Student: The target is an anti-sigma factor antagonist from Spirochaetia: MQIEVRNLERASILNLKGRLDLEHVARLSESVMEALNRSQKYIVLNMIDVTDISSTGIGRILQLSRECESRGAALALSDPSAVVEYVLDLARLKDIFQIYASDQEALEKLQR

The starting binder is a nanobody, numbered sequentially along its chain: EVQLVESGGGLVQAGGSLRLSCVASGIIIEDSINAWYRQPPGNERDWVATIIEGLTDYADSVKGRFTVSRDNAKNTLYLQMNSLEPEDTATYYCWDIRRQIWGQGTLVTVSS

Co-folded model of the target and the binder:
């Protein structure tokens, strides 16, 4: 899994590419913690290029969302790929995350 | 070869308890997104519960009575069913959402 980071004034957008599963969740954690260490208030996980997502991938996003909240930050998902949409819908988990159609929408909603 | 095999079904009186098992082979249950479904006689399959890392969710009809869990060392998914009612009579299936693989089912009959 590769992560491309775009840092804005108060937000980081993490473009996730590839598989988000047991073997790759450490990269996600490192990138999110780096953004939090930069004192970012809003973290957006762009998922348009996520090719697979597993139980540990979903669980790690949930854990990181709670970590963001504990530090006064917020985390959202944007642009979910067809695979991510399918898995979250079938697992009935769409409602536990803040999910937006685009990075722009996510930033607008998180900054309110 | 990926297989899911349910067991633990049987005849039980209303108010009783059963624990169902789903043994997985060819996949790692810890990283799987697993669900329990049930098919009452002459009806469609209904969702019962979903488990991922760090989160479980239940159908309203079973909340508080059923508990889904897993044992990673045994590569096994469980469904603990308490306070059983005749309406819980069904064939119970485990399902790997990610791979879209069903087990063969185990019959639970709850008598009044």
């Amino acid at each position: 899994m590769q992560i491309e980071v775009r840092n804005l004034e108060r937000a980081s957008i993490l473009n996730l590419k590839g598989r988000l599963d047991l073997e790759h969740v450490a990269r996600l954690s490192e990138s999110v913690m780096e953004a939090l260490n930069r004192s970012q208030k809003y973290i957006v996980l762009n998922m348009i290029d996520v090719t697979d997502i597993s139980s540990t991938g979903i669980g790690r996003i949930l854990q990181l969302s709670r970590e963001c909240e504990s530090r006064g930050a917020a985390l959202a998902l944007s642009d979910p790929s067809a695979v991510v949409e399918y898995v979250l819908d079938l697992a009935r988990l769409k409602d536990i995350f803040q999910i937006y159609a685009s990075d722009q929408e996510a930033l607008e909603k998180l900054q309110r | 070869e990926v297989q899911l095999v349910e067991s633990g079904g049987g005849l039980v009186q209303a108010g009783g308890s059963l624990r169902l098992s789903c043994v997985a082979s060819g996949i790692i249950i810890e990283d799987s997104i697993n669900a329990w479904y049930r098919q009452p006689p002459g009806n469609e399959r209904d969702w019962v519960a979903t488990i991922i890392e760090g989160l479980t969710d239940y159908a309203d009809s079973v909340k508080g009575r059923f508990t889904v869990s897993r044992d990673n060392a045994k590569n096994t998914l469980y469904l603990q069913m308490n306070s059983l009612e005749p309406e819980d009579t069904a064939t119970y299936y485990c399902w790997d959402i990610r791979r879209q693989i069903w087990g063969q089912g185990t019959l639970v009959t709850v008598s009044s």

Tutor: All structures and changes in binding here are computed predictions, not measurements.

Student: In the first trial, would phenylalanine in place of the binder's Leu55, with valine in place of Ile97, hurt binding?

Tutor: No, it should help, actually. In CDR2, Phe55 keeps leucine's contacts with target Leu62 and Ile96 and also reaches Leu93. In CDR3, Val97 still rests on target Leu90 and Ala91. The ring may cover its hydrophobic patch better, though either replacement could be responsible. Both enter the running best.

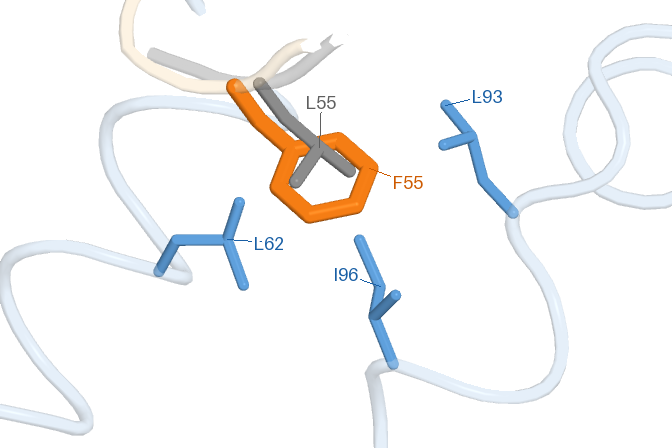
Phenylalanine in place of Leu55, old side chain gray and new orange, with target Leu62, Leu93 and Ile96 in blue. Each close-up shows one of several predicted models, with close polar atoms joined by dashes; the text goes by what most predictions agree on, which may be fewer bonds.

Student: Imagine the running best with valine in place of Ile52. How would affinity compare?

Tutor: Predicted affinity is higher, so valine stays. It touches the same target residues, Ser55, Ile58 and Leu93, while binder Glu53 gains contact with target Gly59. The smaller side chain may let CDR2 settle closer.

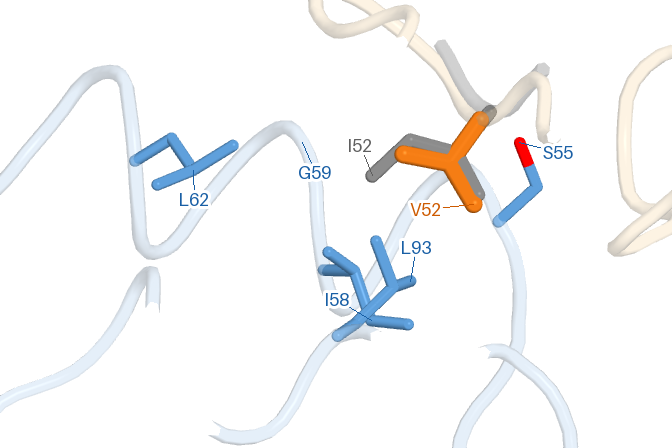
Valine in place of Ile52, with target Ser55, Ile58, Gly59 and Leu93.

Student: Does it bind better with isoleucine in place of Val52 and glutamine in place of Glu53?

Tutor: No, it is predicted to be worse, and neither is kept. Gln53 retains the backbone hydrogen bond to target Ser55 but loses target Gly59, plausibly because isoleucine undoes the closer fit.

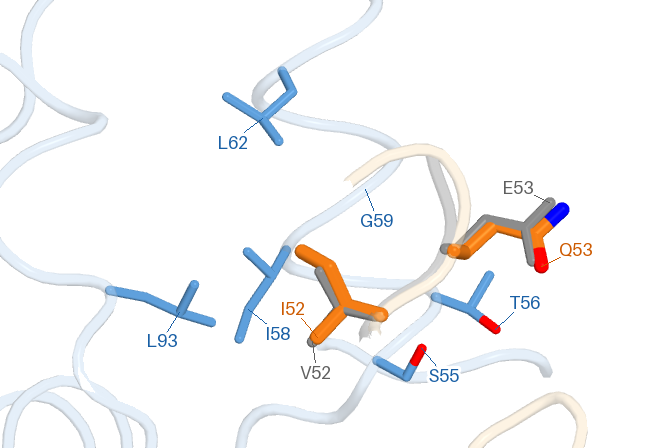
Isoleucine in place of Val52 and glutamine in place of Glu53, with target Ser55, Thr56 and Gly59.

Student: Would you expect serine in place of Asp31 to loosen the hold?

Tutor: Yes, the predicted hold loosens greatly, so Asp31 stays. This CDR1 aspartate hydrogen-bonds to target Ser54 and Thr56 and the backbones of Leu22, Ser55 and Thr56. Shorter, neutral serine probably cannot sustain that network, but the variant has no reliable placement on the target to inspect.

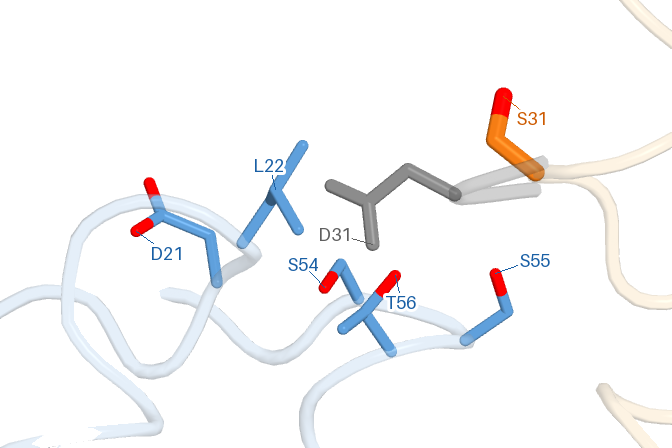
Serine in place of Asp31, with target Leu22, Ser54, Ser55 and Thr56.

Student: Would serine in place of Glu53, with phenylalanine in place of Val97, hurt?

Tutor: Yes, it's predicted to hurt badly, and both are dropped. How this variant sits is uncertain. Serine may give up packing against target Thr56 and Gly59, or the ring may crowd target Leu90 and Ala91, where valine fits.

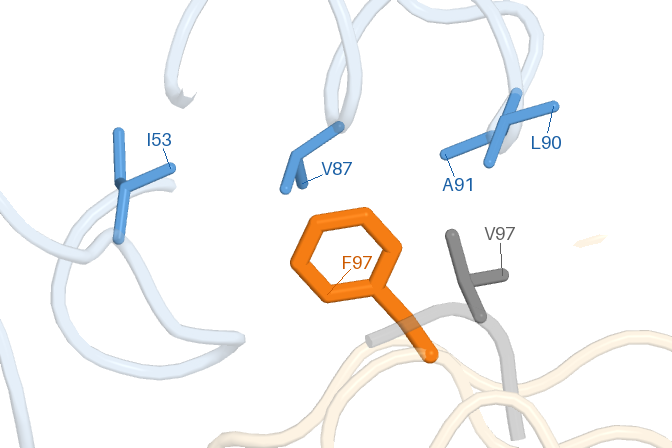
Phenylalanine in place of Val97, laid onto the earlier design's pose, with target Val87, Leu90 and Ala91.

Student: Imagine serine in place of Ile33 and isoleucine in place of Phe55. How would affinity compare?

Tutor: Expected affinity is far lower, with no trustworthy structure, so the running best stands. Ile33 lies against target Ser54, Ser55 and Ile58, and Phe55 covers target Leu62, Leu93 and Ile96. Shrinking both probably removes useful nonpolar surface.

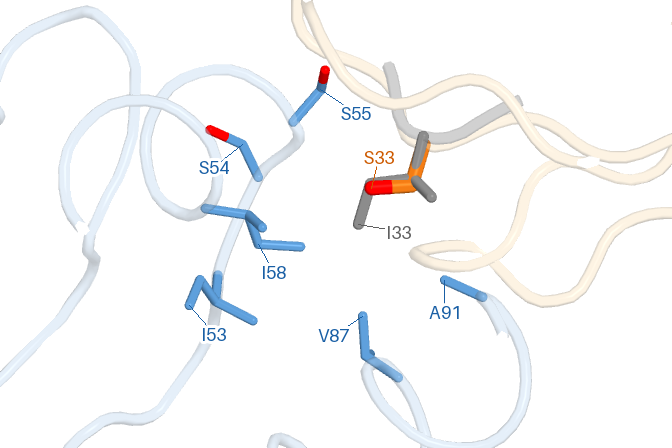
Serine in place of Ile33, with target Ser54, Ser55 and Ile58.

Student: Does it bind better with tyrosine in place of both Glu30 and Ile33?

Tutor: No, it is predicted to be far worse, with no dependable pose, and neither is kept. Glu30 only grazes target Leu22, Ser55 and Thr56, so I suspect crowding at the more closely packed binder position 33.

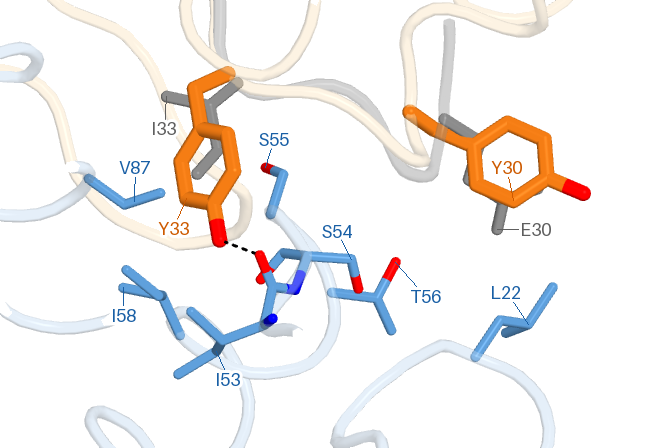
Tyrosine in place of Glu30 and Ile33, with target Leu22, Ser55 and Ile58.

Student: Would proline in place of Ile33, with leucine in place of Phe55, loosen the hold?

Tutor: Yes, sharply in the prediction, which cannot settle on an arrangement. Both are discarded. Leu55 packs against the target in the starting design, so proline is the likelier cause, perhaps by distorting the CDR1 backbone.

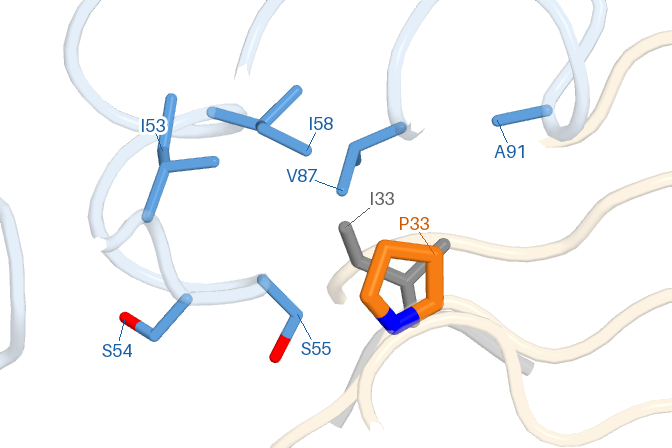
Proline in place of Ile33, with target Ser54, Ser55 and Ile58.

Student: Would tyrosine in place of Ile33 hurt on its own?

Tutor: Yes, it's predicted to hurt greatly, so Ile33 stays. This replacement alone is enough to leave the pose uncertain. The space beside target Ser54, Ser55 and Ile58 seemingly suits a branched aliphatic group better than a long aromatic one.

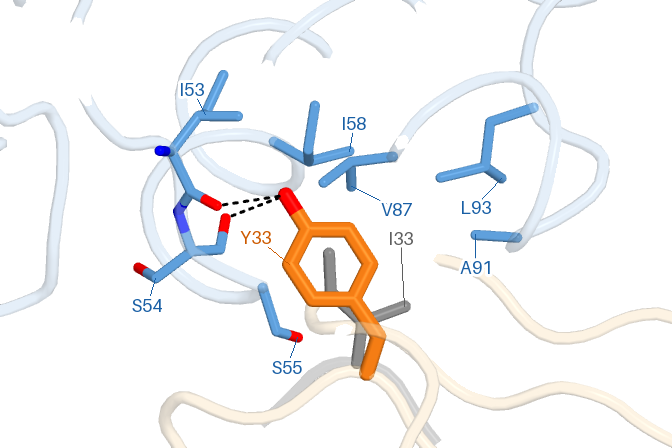
Tyrosine in place of Ile33, with target Ser54, Ser55, Ile58 and Val87.

Student: Imagine arginine in place of Ser32 and glutamate in place of Gln100. What happens to affinity?

Tutor: Computed affinity is far lower, and neither carries forward. Ser32's backbone bonds to target Ser55, while Gln100 bonds to target Tyr86 and touches Leu90. Bulk in CDR1 or charge beside that greasy patch could interfere, but there is no credible structure to tell which.

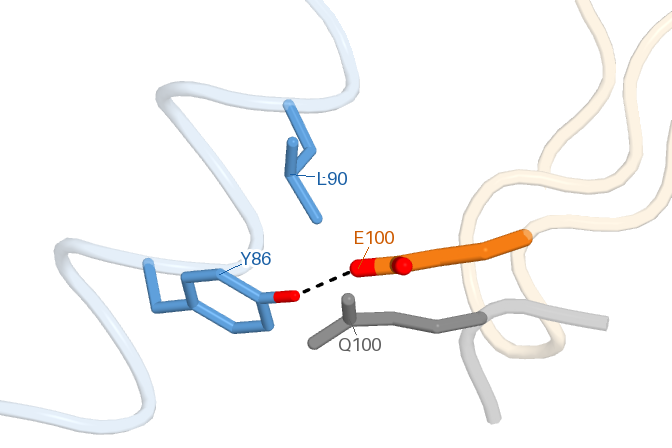
Glutamate in place of Gln100, with target Tyr86 and Leu90.

Student: Does it bind better with tyrosine in place of Asp31 and glycine in place of Glu53?

Tutor: No, the prediction is far worse and the placement unresolved, so both are dropped. Tyrosine probably disrupts aspartate's hydrogen bonds, and glycine has no side chain to lay against target Thr56 and Gly59.

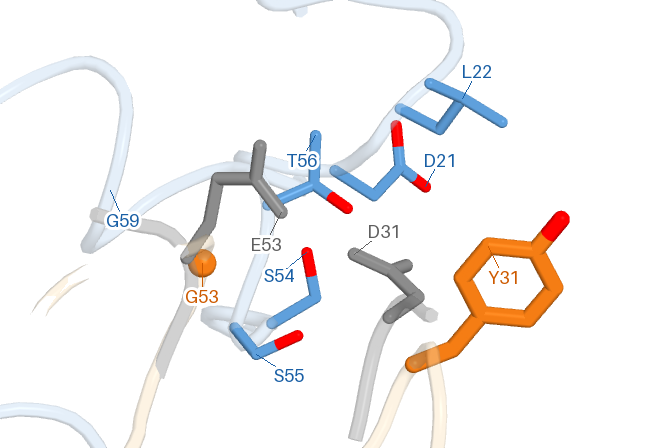
Tyrosine in place of Asp31 and glycine in place of Glu53, with target Ser54, Thr56 and Gly59.

Student: Would leucine in place of Ser32, with glutamine in place of Glu53, loosen the hold?

Tutor: Yes, the modelled hold is much looser, so the running best stands. Both original residues bond to target Ser55 through their backbones. Leucine is the more drastic change and might shift its loop, but without a reliable pose that is a guess.

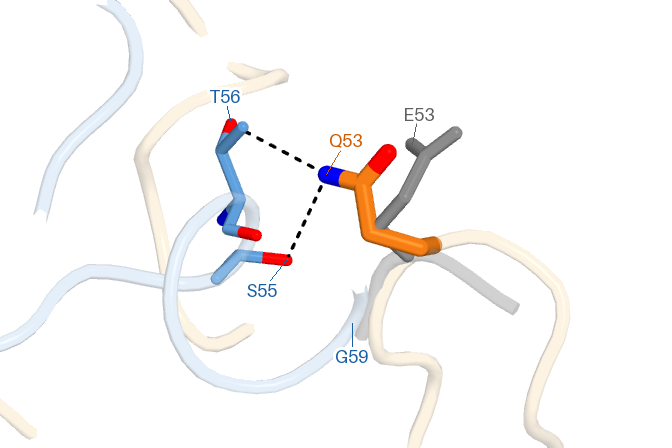
Glutamine in place of Glu53, with target Ser55, Thr56 and Gly59.

Student: Would arginine in place of Glu30, with lysine in place of Arg98, hurt?

Tutor: No, it's predicted to help, and both are kept. Arg30 rests against target Leu22, which glutamate only brushes. Lys98 preserves the salt bridge to target Asp52 and trades contact with Ser54 for a hydrogen bond to the target's Ile53 backbone. Either gain may outweigh binder Glu53 losing touch with target Gly59.

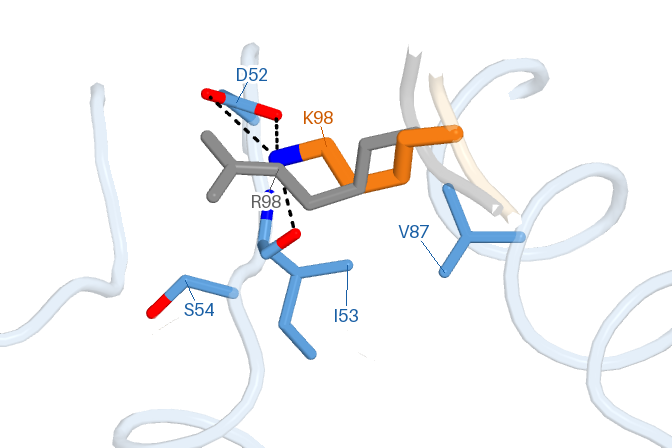
Lysine in place of Arg98, with target Asp52, Ile53, Ser54 and Val87.

Student: Imagine serine in place of Asp31, asparagine in place of Asp57 and arginine in place of Lys98. How would affinity compare?

Tutor: Predicted affinity is higher, and all three carry forward. Asp57 has no steady contact, whereas Asn57 hydrogen-bonds to target Asp95 and the Arg92 backbone and touches Ile96. Removing a negative charge near Asp95 plausibly helps. Arg98 keeps lysine's contacts, and binder Phe55 reaches target Arg66.

Meanwhile, Ser31 retains only a backbone bond to target Ser55, and binder Ser32 and Ile33 lose contacts. Since serine alone fares so badly earlier, Arg30 or the new CDR2 contacts may be compensating.

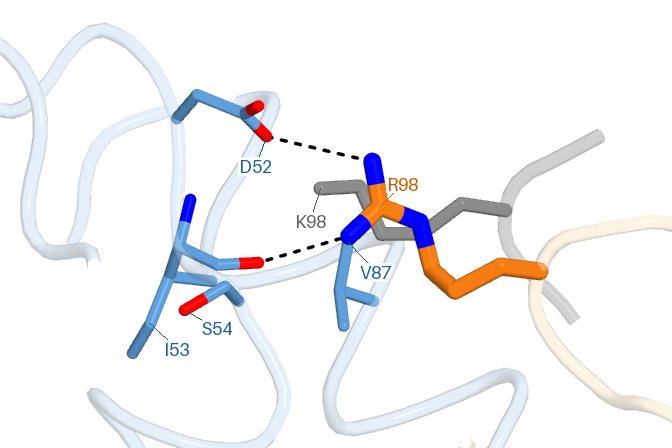
Arginine in place of Lys98, with target Asp52, Ile53 and Val87.

Student: Does it bind better with glutamine in place of Glu53 and glutamate in place of Gly54?

Tutor: Yes, it's predicted to, and both join the running best. Gln53 keeps the packing on target Ser55, Thr56 and Gly59 and adds a hydrogen bond to Ser55. Glu54 touches and hydrogen-bonds to target Gln63, where glycine makes no lasting contact. Either new bond could help, and Gln53's earlier losses may reflect the accompanying replacements.

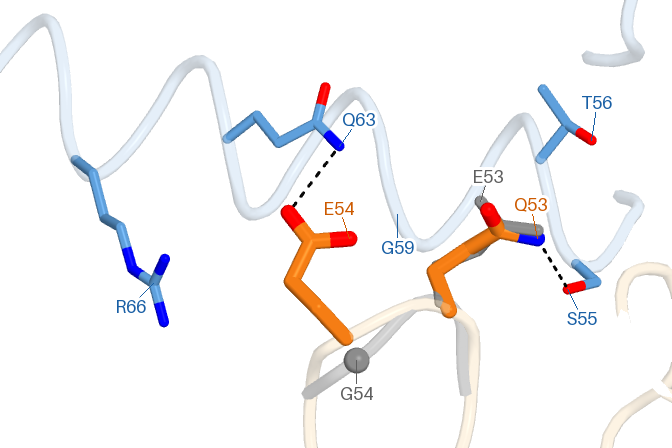
Glutamine in place of Glu53 and glutamate in place of Gly54, with target Ser55, Gly59 and Gln63.

Student: Would you expect lysine in place of both Asn57 and Arg98 to loosen the hold?

Tutor: Yes, the predicted hold loosens greatly, so neither stays. Lys57 forms a salt bridge with target Asp95 and packs against Arg92 instead of Ile96, while Lys98 matches arginine's contacts. However, binder Val52 loses target Leu93, binder Glu54 loses its bond to target Gln63, and Phe55 changes partners. The longer Lys57 may displace CDR2, costing more than a salt bridge returns.

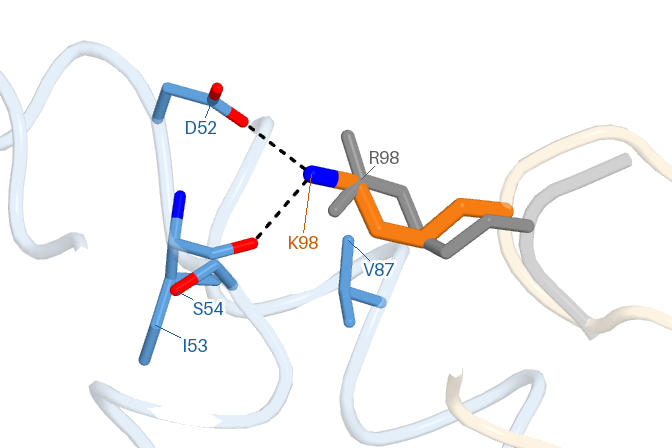
Lysine in place of Arg98, with target Asp52, Ile53 and Val87.

Student: Would leucine in place of Ser32 hurt by itself?

Tutor: Yes, it's predicted to hurt badly, so serine stays. In the running best, Ser32's backbone again bonds to target Ser55, which leucine merely skims. Binder Ile33 regains target Ile58, but Arg98 loses target Val87. Bulk may shift CDR1, though these contacts hardly explain so large a drop.

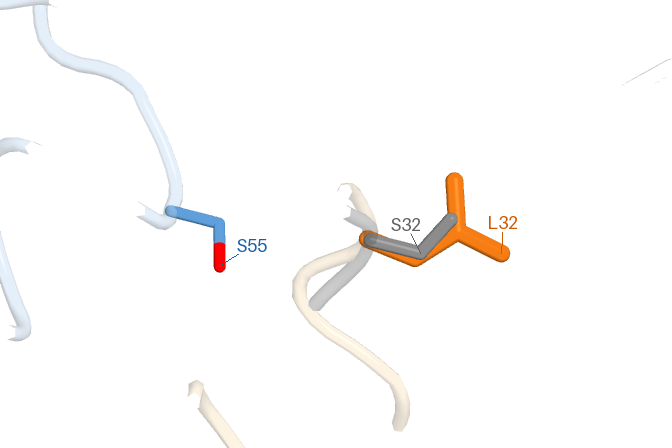
Leucine in place of Ser32, with target Ser55.

Student: Which design is best overall?

Tutor: The one that adds Gln53 and Glu54 together, predicted to bind far better than the start, with a confidently modelled interface: EVQLVESGGGLVQAGGSLRLSCVASGIIIRSSINAWYRQPPGNERDWVATIVQEFTNYADSVKGRFTVSRDNAKNTLYLQMNSLEPEDTATYYCWDVRRQIWGQGTLVTVSS

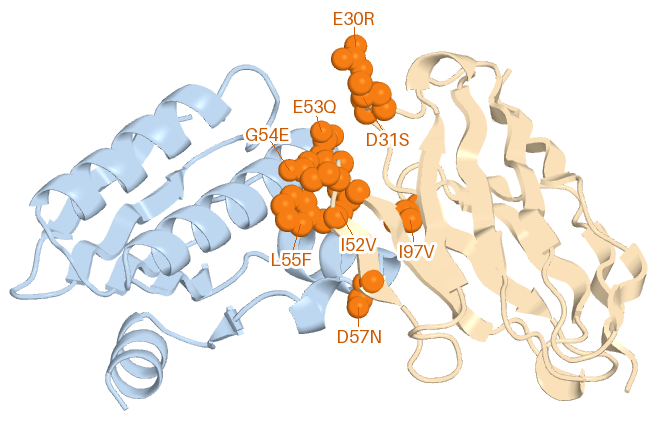
The whole final complex, target pale blue and binder pale orange, with side chains that differ from the start as orange spheres.

Student: What does this target want from a binder?

Tutor: The predictions favor well-sized hydrophobic groups against its helices: Val52 on target Ile58 and Leu93, Phe55 along target Leu62 and Arg66, and Trp95 and Val97 on target Leu90. The binder's Trp47 and Thr50, never varied, meet target Arg92 and Ala91.

Around these, they favor polar partners: Gln53 for target Ser55, Glu54 for target Gln63, Asn57 for target Asp95, Gln100 for target Tyr86, and a positive charge at 98 for target Asp52. Most are supported only by combined replacements.

In CDR1, they favor small Ser32 and aliphatic Ile33. They argue against bulk at 32, tyrosine at 33 and removing Asp31 without gains elsewhere, and less certainly against serine or proline at 33, lysine at 57 and phenylalanine at 97.